User: Which surface of the YlxR domain-containing protein does this nanobody cover?

Target: MKREPQRTCIGCRRVRAKAELVRLVRRADGMVGIDRAGAAPGRGAYVCPAPECVEEALKRGRLARAFKGKAEASEEVIRLGR

Starting nanobody: QVQLVESGGGLVQPGGSLRLSCAASGFTISDYWMTWVRQAPGKGPEWIATILSIGDTYYADSTKGRFTISRDNAKNTLYLQMTSLKPEDTALYYCARLLYDEELKKLSIYRGPGTQVTVSS

Predicted complex (target, then binder):
Amino acid sequence: MKREPQRTCIGCRRVRAKAELVRLVRRADGMVGIDRAGAAPGRGAYVCPAPECVEEALKRGRLARAFKGKAEASEEVIRLGR
Amino acid sequence: QVQLVESGGGLVQPGGSLRLSCAASGFTISDYWMTWVRQAPGKGPEWIATILSIGDTYYADSTKGRFTISRDNAKNTLYLQMTSLKPEDTALYYCARLLYDEELKKLSIYRGPGTQVTVSS
């Protein structure tokens, strides 16, 4: 059996099982989207889909810091799916 | 007018089960991230589970395997099925809709008044 990998939530900074977190991925144009399959190439950032964590993750500069460069939330992330 | 109304709480013995309902009006629940949160007396809010607009589900470690979030889009209703309940699950349970407001640059969280769950002998 494989160990469940762990990641840090960019909102609350707590370490959690990867399966508990939504993976965000930055596309080539700098827009950040949700990686449903977990297989999208590139750097991922992770957030608990909890109200306080999503709020913190969307504050100014947090995505750019997490992705170490230009990053903006896409419609998918900003609208939380709508 | 946006409204969320929780129901299904009550007194239950340890090991028991409950299903909570959250009836939504004024918006379509499948368009948003919908979440369950609980708050025990004297404690801060604790996230329980979230269902994304696209249907994927996520659970807090403390309730994983015992609680199941689901929705019935035809009834515009969110559910939390709870099993193997423990005294530490005693709390006010409420559902919430998450929406990011681009103009105010902050998350808008709309929640209902909640339904009390008490797990006790």

Expert: It covers a largely nonpolar patch where target strand residues V22 and I34 meet loop residues P49 and L80 and helical residues P51, V54, L58 and I78. Charged target residues, including E20, R36 and E55, border it. The binder's W33, in CDR1, lies across the patch, with CDR2, CDR3 and framework residue W47 around it.

Numbering is sequential along each chain, with no antibody scheme. Every effect described rests on an interface score from a structure prediction model, so structures and outcomes alike are computed, not measured. Each step mutates the template, meaning the best binder so far.

User: What do S53->R, Y58->R and Y59->I do in CDR2?

Expert: Predicted binding is far weaker. In the template, S53 hydrogen-bonds to the backbone of target L80, Y58 rests against target E20, L21, V22 and P49, and Y59 has no steady contact. The variant cannot be placed reliably. Two new charges beside mostly nonpolar surface may be the problem.

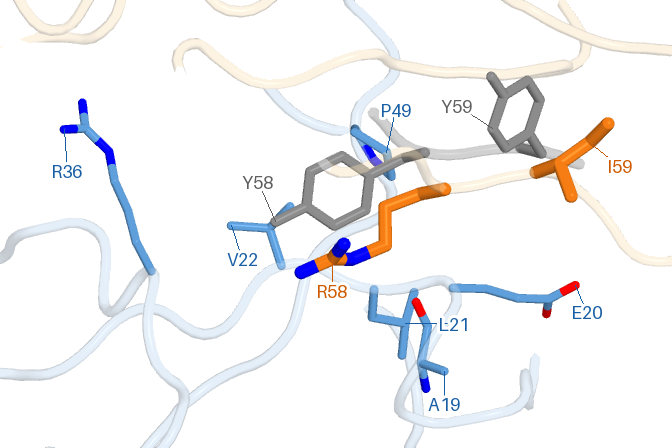
Y58->R and Y59->I near target E20, L21, V22 and P49, with old side chains gray, new ones orange and target residues blue. Dashes in these pictures mark polar contacts in a single prediction; only those that persist from model to model count as bonds in the text.

User: How about W33->V in CDR1 with L107->R in CDR3?

Expert: The pair is predicted to be very harmful. W33 spans target V22, I34, P49, V54 and L80, while L107 meets target V54 and E55. No dependable pose emerges afterward. Valine probably cannot fill the space of tryptophan's rings, though the arginine could also contribute.

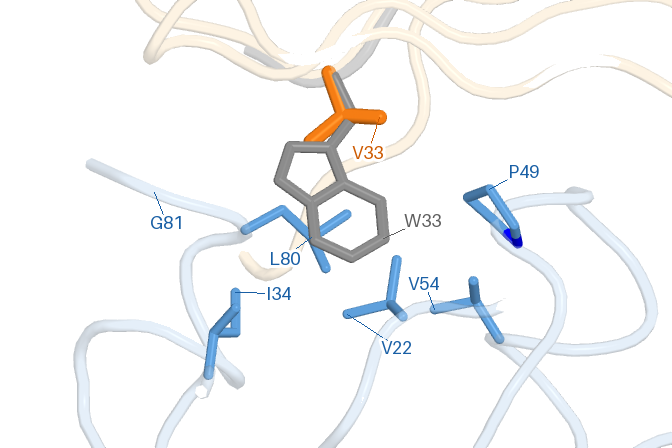
W33->V, overlaid on the template's pose, among target V22, I34, P49, V54 and L80.

User: And S53->Y with L99->F in CDR3?

Expert: This variant is inferior by the score. A bulky ring replaces the serine bonded to target L80, and another replaces a leucine with no steady partner. Crowding is plausible, but the new pose is too uncertain to show it.

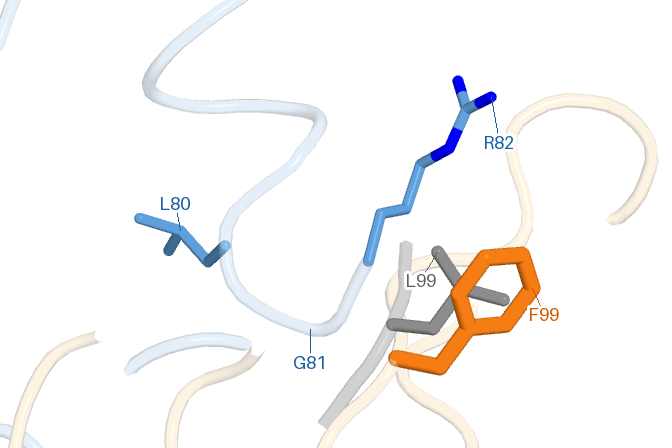
L99->F beside target L80, G81 and R82.

User: What comes of D31->I in CDR1 and T50->V in CDR2?

Expert: They make predicted binding much weaker. D31 lies against target R82, and T50 both touches target P49 and hydrogen-bonds to its backbone. Valine has threonine's shape without the hydroxyl, so losing that bond may matter, although the variant's contacts are unresolved.

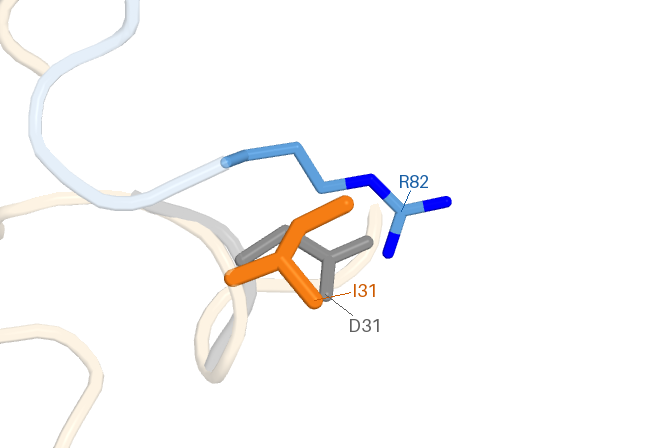
D31->I, overlaid on the template's pose, next to target R82.

User: What about D56->Y in CDR2, with L98->V and Y100->M in CDR3?

Expert: By the score, the result is far inferior. D56 has no regular partner, but L98 covers target P51 and Y100 covers target L58 and I78. Shortening one and removing the other's ring may loosen the hold on these helical residues. The model finds no convincing placement.

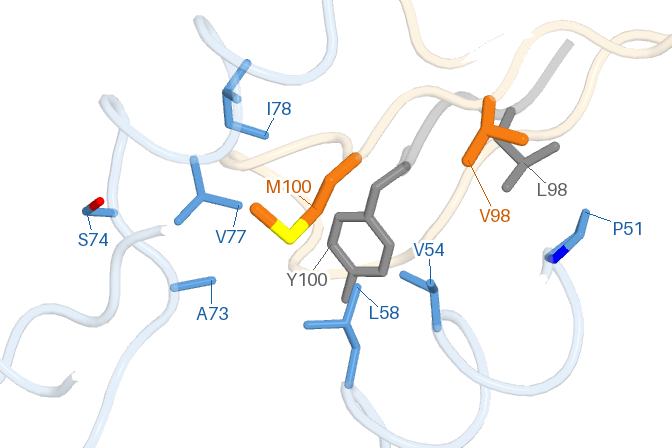
Y100->M and L98->V near target P51, V54, L58 and I78.

User: What happens with S53->P, D56->R and L99->S?

Expert: Predicted binding is far stronger, and this becomes the template. P53 trades serine's hydrogen bond for nonpolar contact with target L80. R56 only grazes target R36, as S99 does target I78. Elsewhere, W33 gains a hydrogen bond to the backbone of target V77 and contact with target I78, while L98 reaches target V54.

Proline may stiffen CDR2, and the smaller serine may let the central residues settle closer. The three mutations arrive together, so none can claim the gain alone.

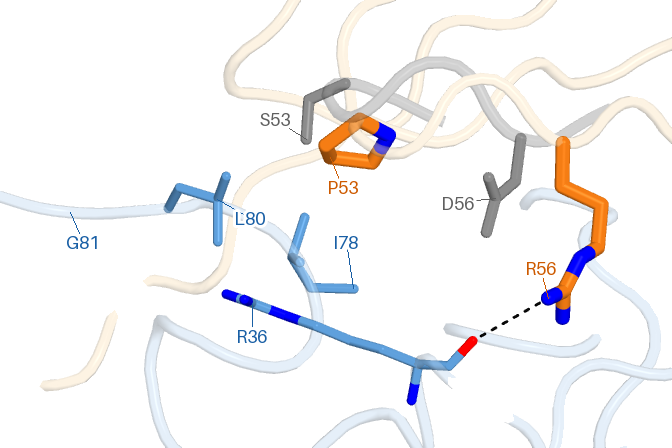
S53->P and D56->R with target R36, I78 and L80.

User: How do Y32->D in CDR1 and P53->W fare?

Expert: They are predicted to be highly harmful. The template's Y32 leans on target R79 and its P53 on target L80, whereas the variant has no trustworthy pose. Aspartate could attract arginine but lacks tyrosine's broad face, and tryptophan may be too large for position 53.

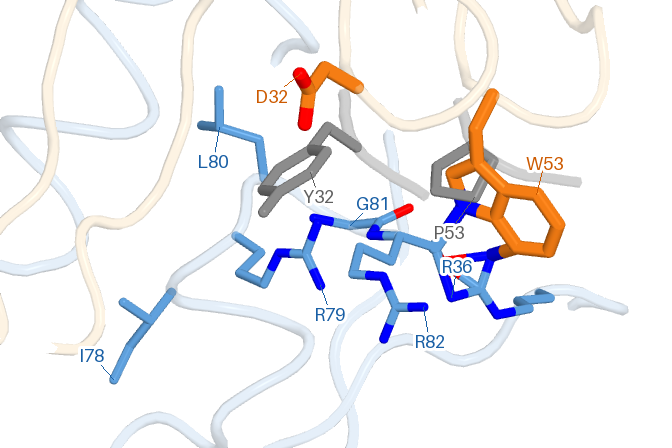
P53->W and Y32->D near target R36, R79 and L80.

User: What about D31->Q with I54->D in CDR2?

Expert: This pair is predicted to be helpful and is carried into the template. D31 only brushes target I78, R79 and L80, but Q31 hydrogen-bonds to that arginine. I54 rests on target R36, while D54 makes light contact with it and with target L80.

Y32 also gains a hydrogen bond to target R79, and R56 gains one to the backbone of target D35. These polar links at the edge plausibly explain the benefit.

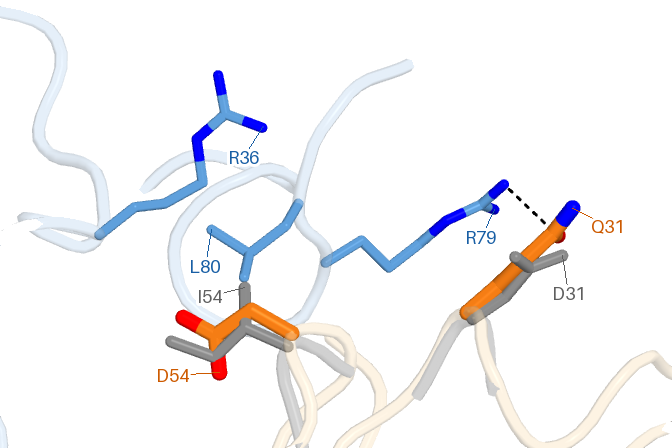
D31->Q and I54->D with target R36, R79 and L80.

User: And R56->Y with S99->L and E102->D in CDR3?

Expert: That combination is far inferior by the score. Y56 lies on target R36 instead of bonding to target D35, and L99 meets target R79 and G81. E102 sits against target S74 and E75, bonding to the latter's backbone, while the shorter D102 only skims target L80 and G81.

D54 gains a salt bridge to target R36, but L52 leaves target V22 and P53 leaves target L80. The new contacts apparently fail to replace the old.

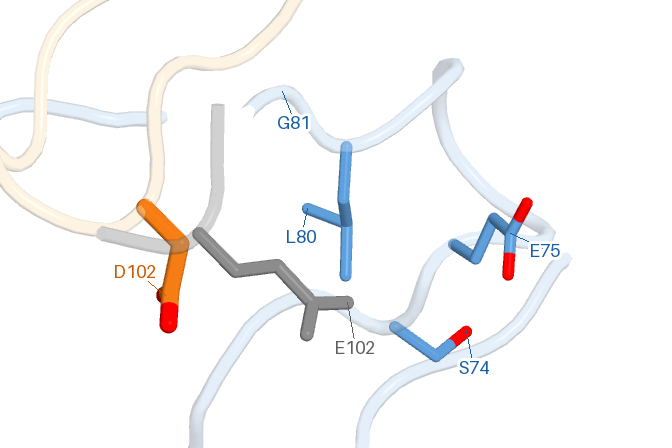
E102->D with target S74, E75, L80 and G81.

User: What do L98->V and I109->Y do in CDR3?

Expert: Predicted binding becomes much weaker. V98 keeps target P51 but exchanges target V54 for L80, and Y109 presses on target P51, which isoleucine only brushes. The binder shifts, gaining backbone hydrogen bonds while Y32 loses target R79 and W33 loses its bond to target V77. The shifted fit seems to be a poorer one.

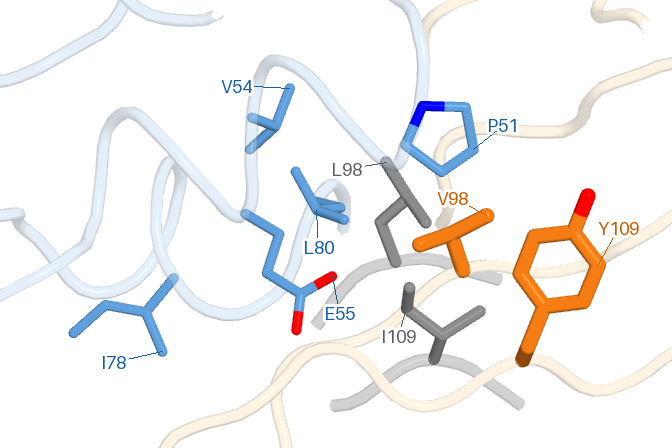
L98->V and I109->Y near target P51, V54, E55 and L80.

User: How about Y32->N with S99->F and K105->R in CDR3?

Expert: This step is predicted to be very harmful. N32 gives up tyrosine's packing and hydrogen bond with target R79, keeping only faint contact with target I78 and L80. F99 settles on target L80, and R105 turns a glancing contact with target E72 into a salt bridge. Losing the tyrosine may outweigh both additions.

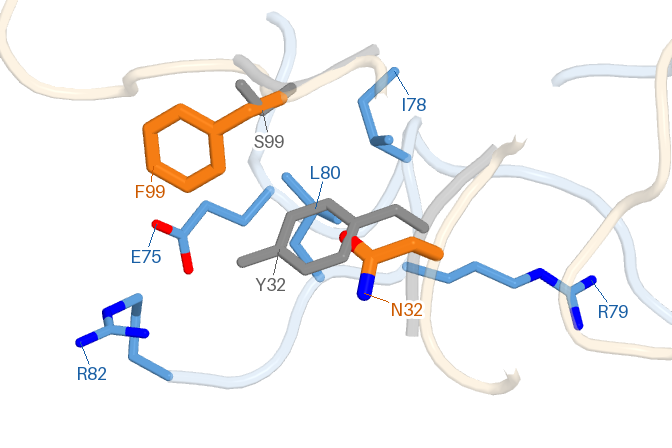
Y32->N and S99->F beside target I78, R79 and L80.

User: What follows from L98->S and L107->V?

Expert: Far weaker predicted binding. L98 covers target P51 and V54, and L107 covers target V54, E55, L58 and I78. The variant has no reliable placement, probably because both smaller side chains withdraw nonpolar surface from this helical face.

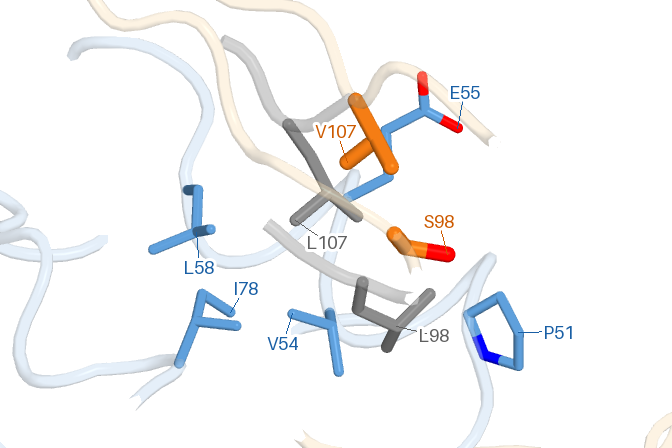
L107->V and L98->S, overlaid on the template's pose, against target P51, V54, L58 and I78.

User: And D54->E with R56->T?

Expert: The score rates this far inferior. The longer E54 forms a salt bridge with target R36, but T56 loses the bond to target D35 and finds no steady partner. Also gone are Y32's hydrogen bond to target R79 and the contacts of L52 and P53 with target V22 and L80. Arginine's reach may help seat CDR2.

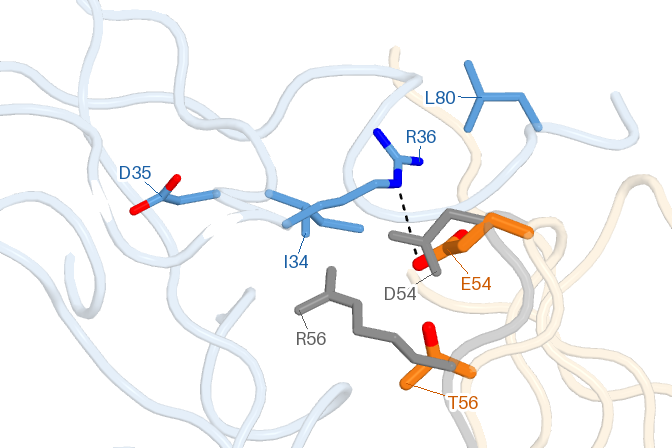
D54->E and R56->T near target D35, R36 and L80.

User: What about T50->N, S99->E and E102->Y?

Expert: Together they are predicted to be severely harmful. They replace the side chains bonded to the backbone at target P49 and E75, and put a charge near target I78. Any of these could be costly, and the pose is too uncertain to tell them apart.

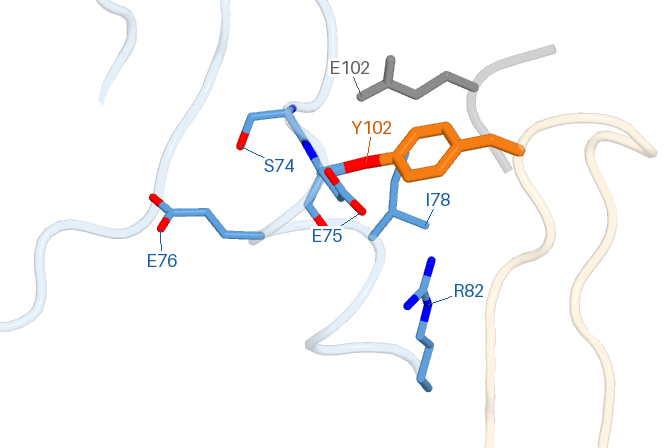
E102->Y beside target S74, E75 and I78.

User: How do Y58->R and I109->D turn out?

Expert: Predicted binding is far weaker. Y58 lies over target E20, V22 and P49, and I109 lightly touches target P51 and E55. No credible pose remains. Arginine may be a poor substitute for the ring, and aspartate may repel target E55.

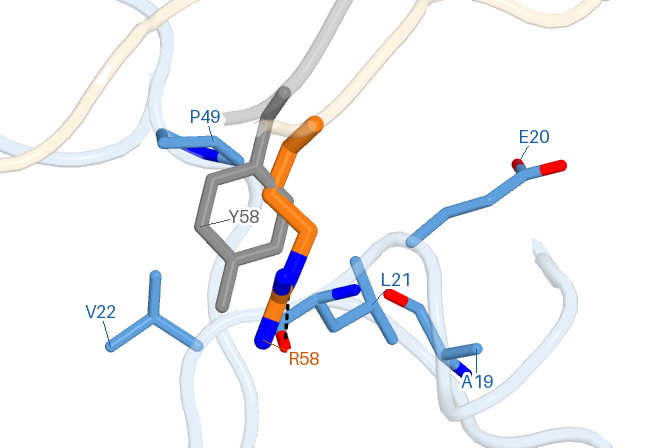
Y58->R with target E20, V22 and P49.

User: What of T50->I and Y58->F?

Expert: They are far inferior by the score. I50 still touches target P49 but cannot bond to its backbone, while F58 keeps tyrosine's partners. T35 loses target P51, and L98 loses target V54. Each mutation removes a hydroxyl, and the contacts point to threonine's as the likelier loss.

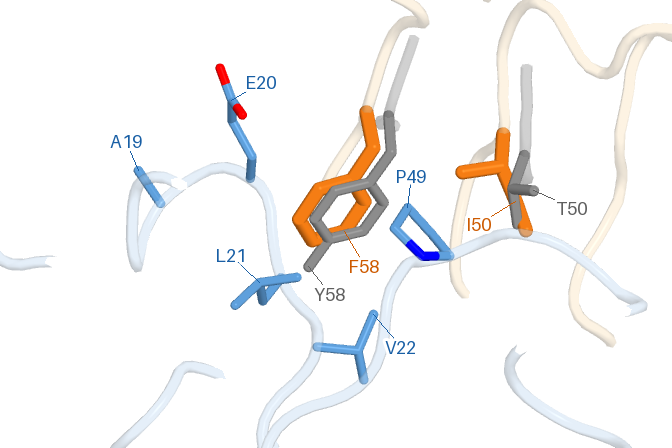
Y58->F and T50->I near target E20, V22 and P49.

User: And Q31->D, R56->S and E102->P?

Expert: The set is predicted to be strongly harmful. D31 forms a salt bridge with target R79, as K105 does with target E72. However, S56 loses the backbone bond to target D35, P102 touches target E75 without bonding, and L52 leaves target V22. Exposed salt bridges often contribute little because water competes for the charges, which may apply here.

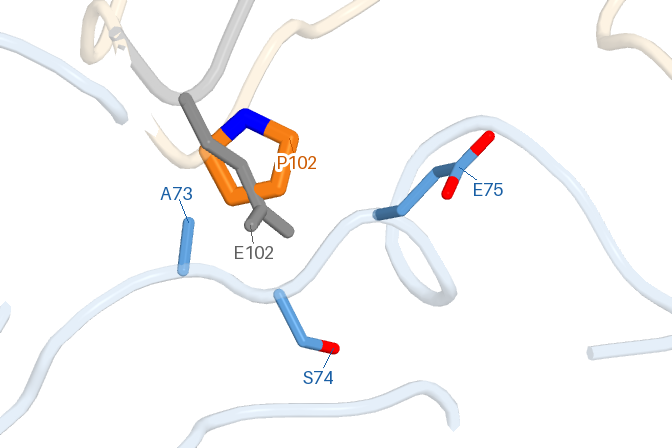
E102->P beside target A73, S74 and E75.

User: What happens with T50->Y, D54->W and L107->K?

Expert: Predicted binding ends up much weaker. Large rings replace small side chains beside target P49 and R36, and lysine brings a charge to the site formed by target V54, L58 and I78. Crowding and charge burial are reasonable guesses, but the variant's position is undetermined.

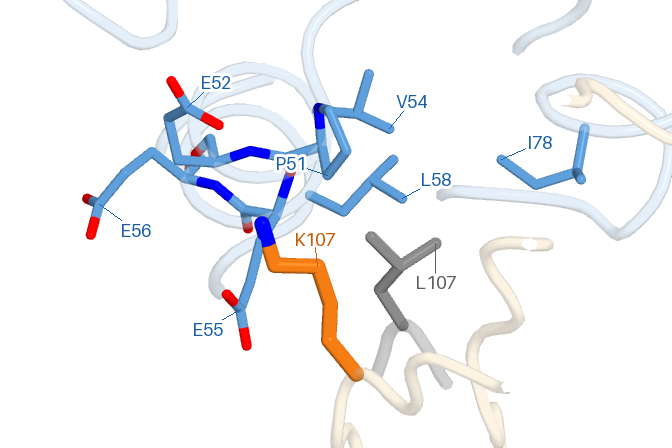
L107->K, overlaid on the template's pose, near target V54, E55, L58 and I78.

User: How about L52->F in CDR2, with D54->S and E102->A?

Expert: By the score, this is far inferior. In the template, L52 touches target V22, D54 grazes target R36 and L80, and E102 bonds to target E75. Alanine has no side-chain group for that bond and phenylalanine may not fit, though no dependable pose confirms either reason.

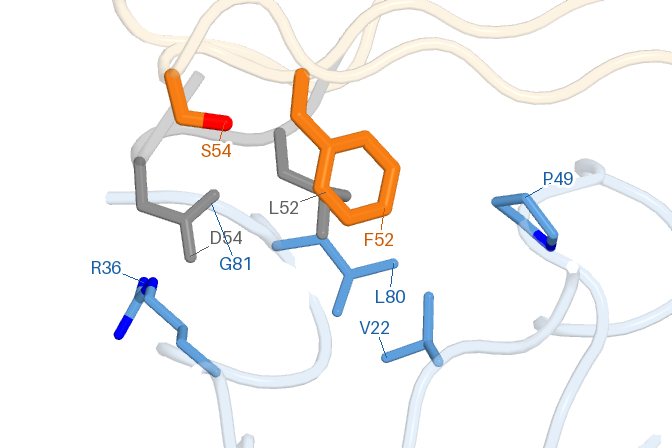
L52->F and D54->S with target V22, R36 and L80.

User: Which design is best overall?

Expert: It is the template from the eighth step, carrying D31->Q, S53->P, I54->D, D56->R and L99->S. Its predicted binding is far stronger than that of the starting nanobody, and its interface is modelled with moderate confidence.

Final sequence: QVQLVESGGGLVQPGGSLRLSCAASGFTISQYWMTWVRQAPGKGPEWIATILPDGRTYYADSTKGRFTISRDNAKNTLYLQMTSLKPEDTALYYCARLSYDEELKKLSIYRGPGTQVTVSS

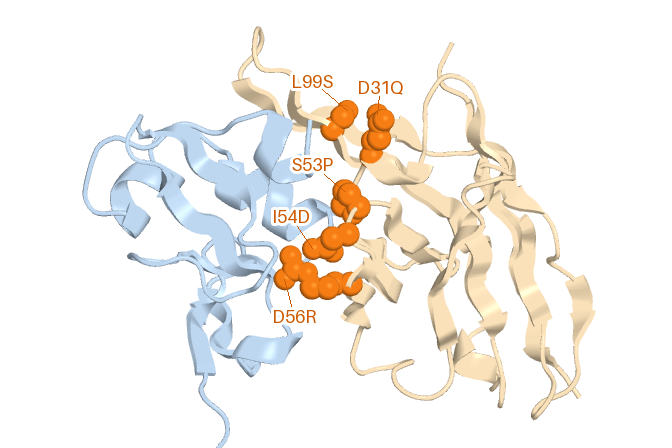
The whole final complex, with the target pale blue, the binder pale orange and side chains that differ from the start as orange spheres.

User: What does this target want from a binder?

Expert: The predictions favor a broad nonpolar center. Binder W33 spans the patch, W47 and Y58 flank target P49, and leucines at 98 and 107 cover the helix around target V54, with Y100 on target L58. L52 and a compact P53 meet target V22 and L80.

Around that center, they favor side chains that hydrogen-bond to the target's backbone: T50 to target P49, R56 to target D35 and E102 to target E75, despite the like charges in that last pair. Q31 and Y32 hold target R79, and position 99 stays small.

They disfavor shrinking or charging the central residues, adding bulk at binder positions 53 and 99, and giving up established hydrogen bonds for salt bridges at the edge. Every step combines mutations, so each preference at a single position remains an inference.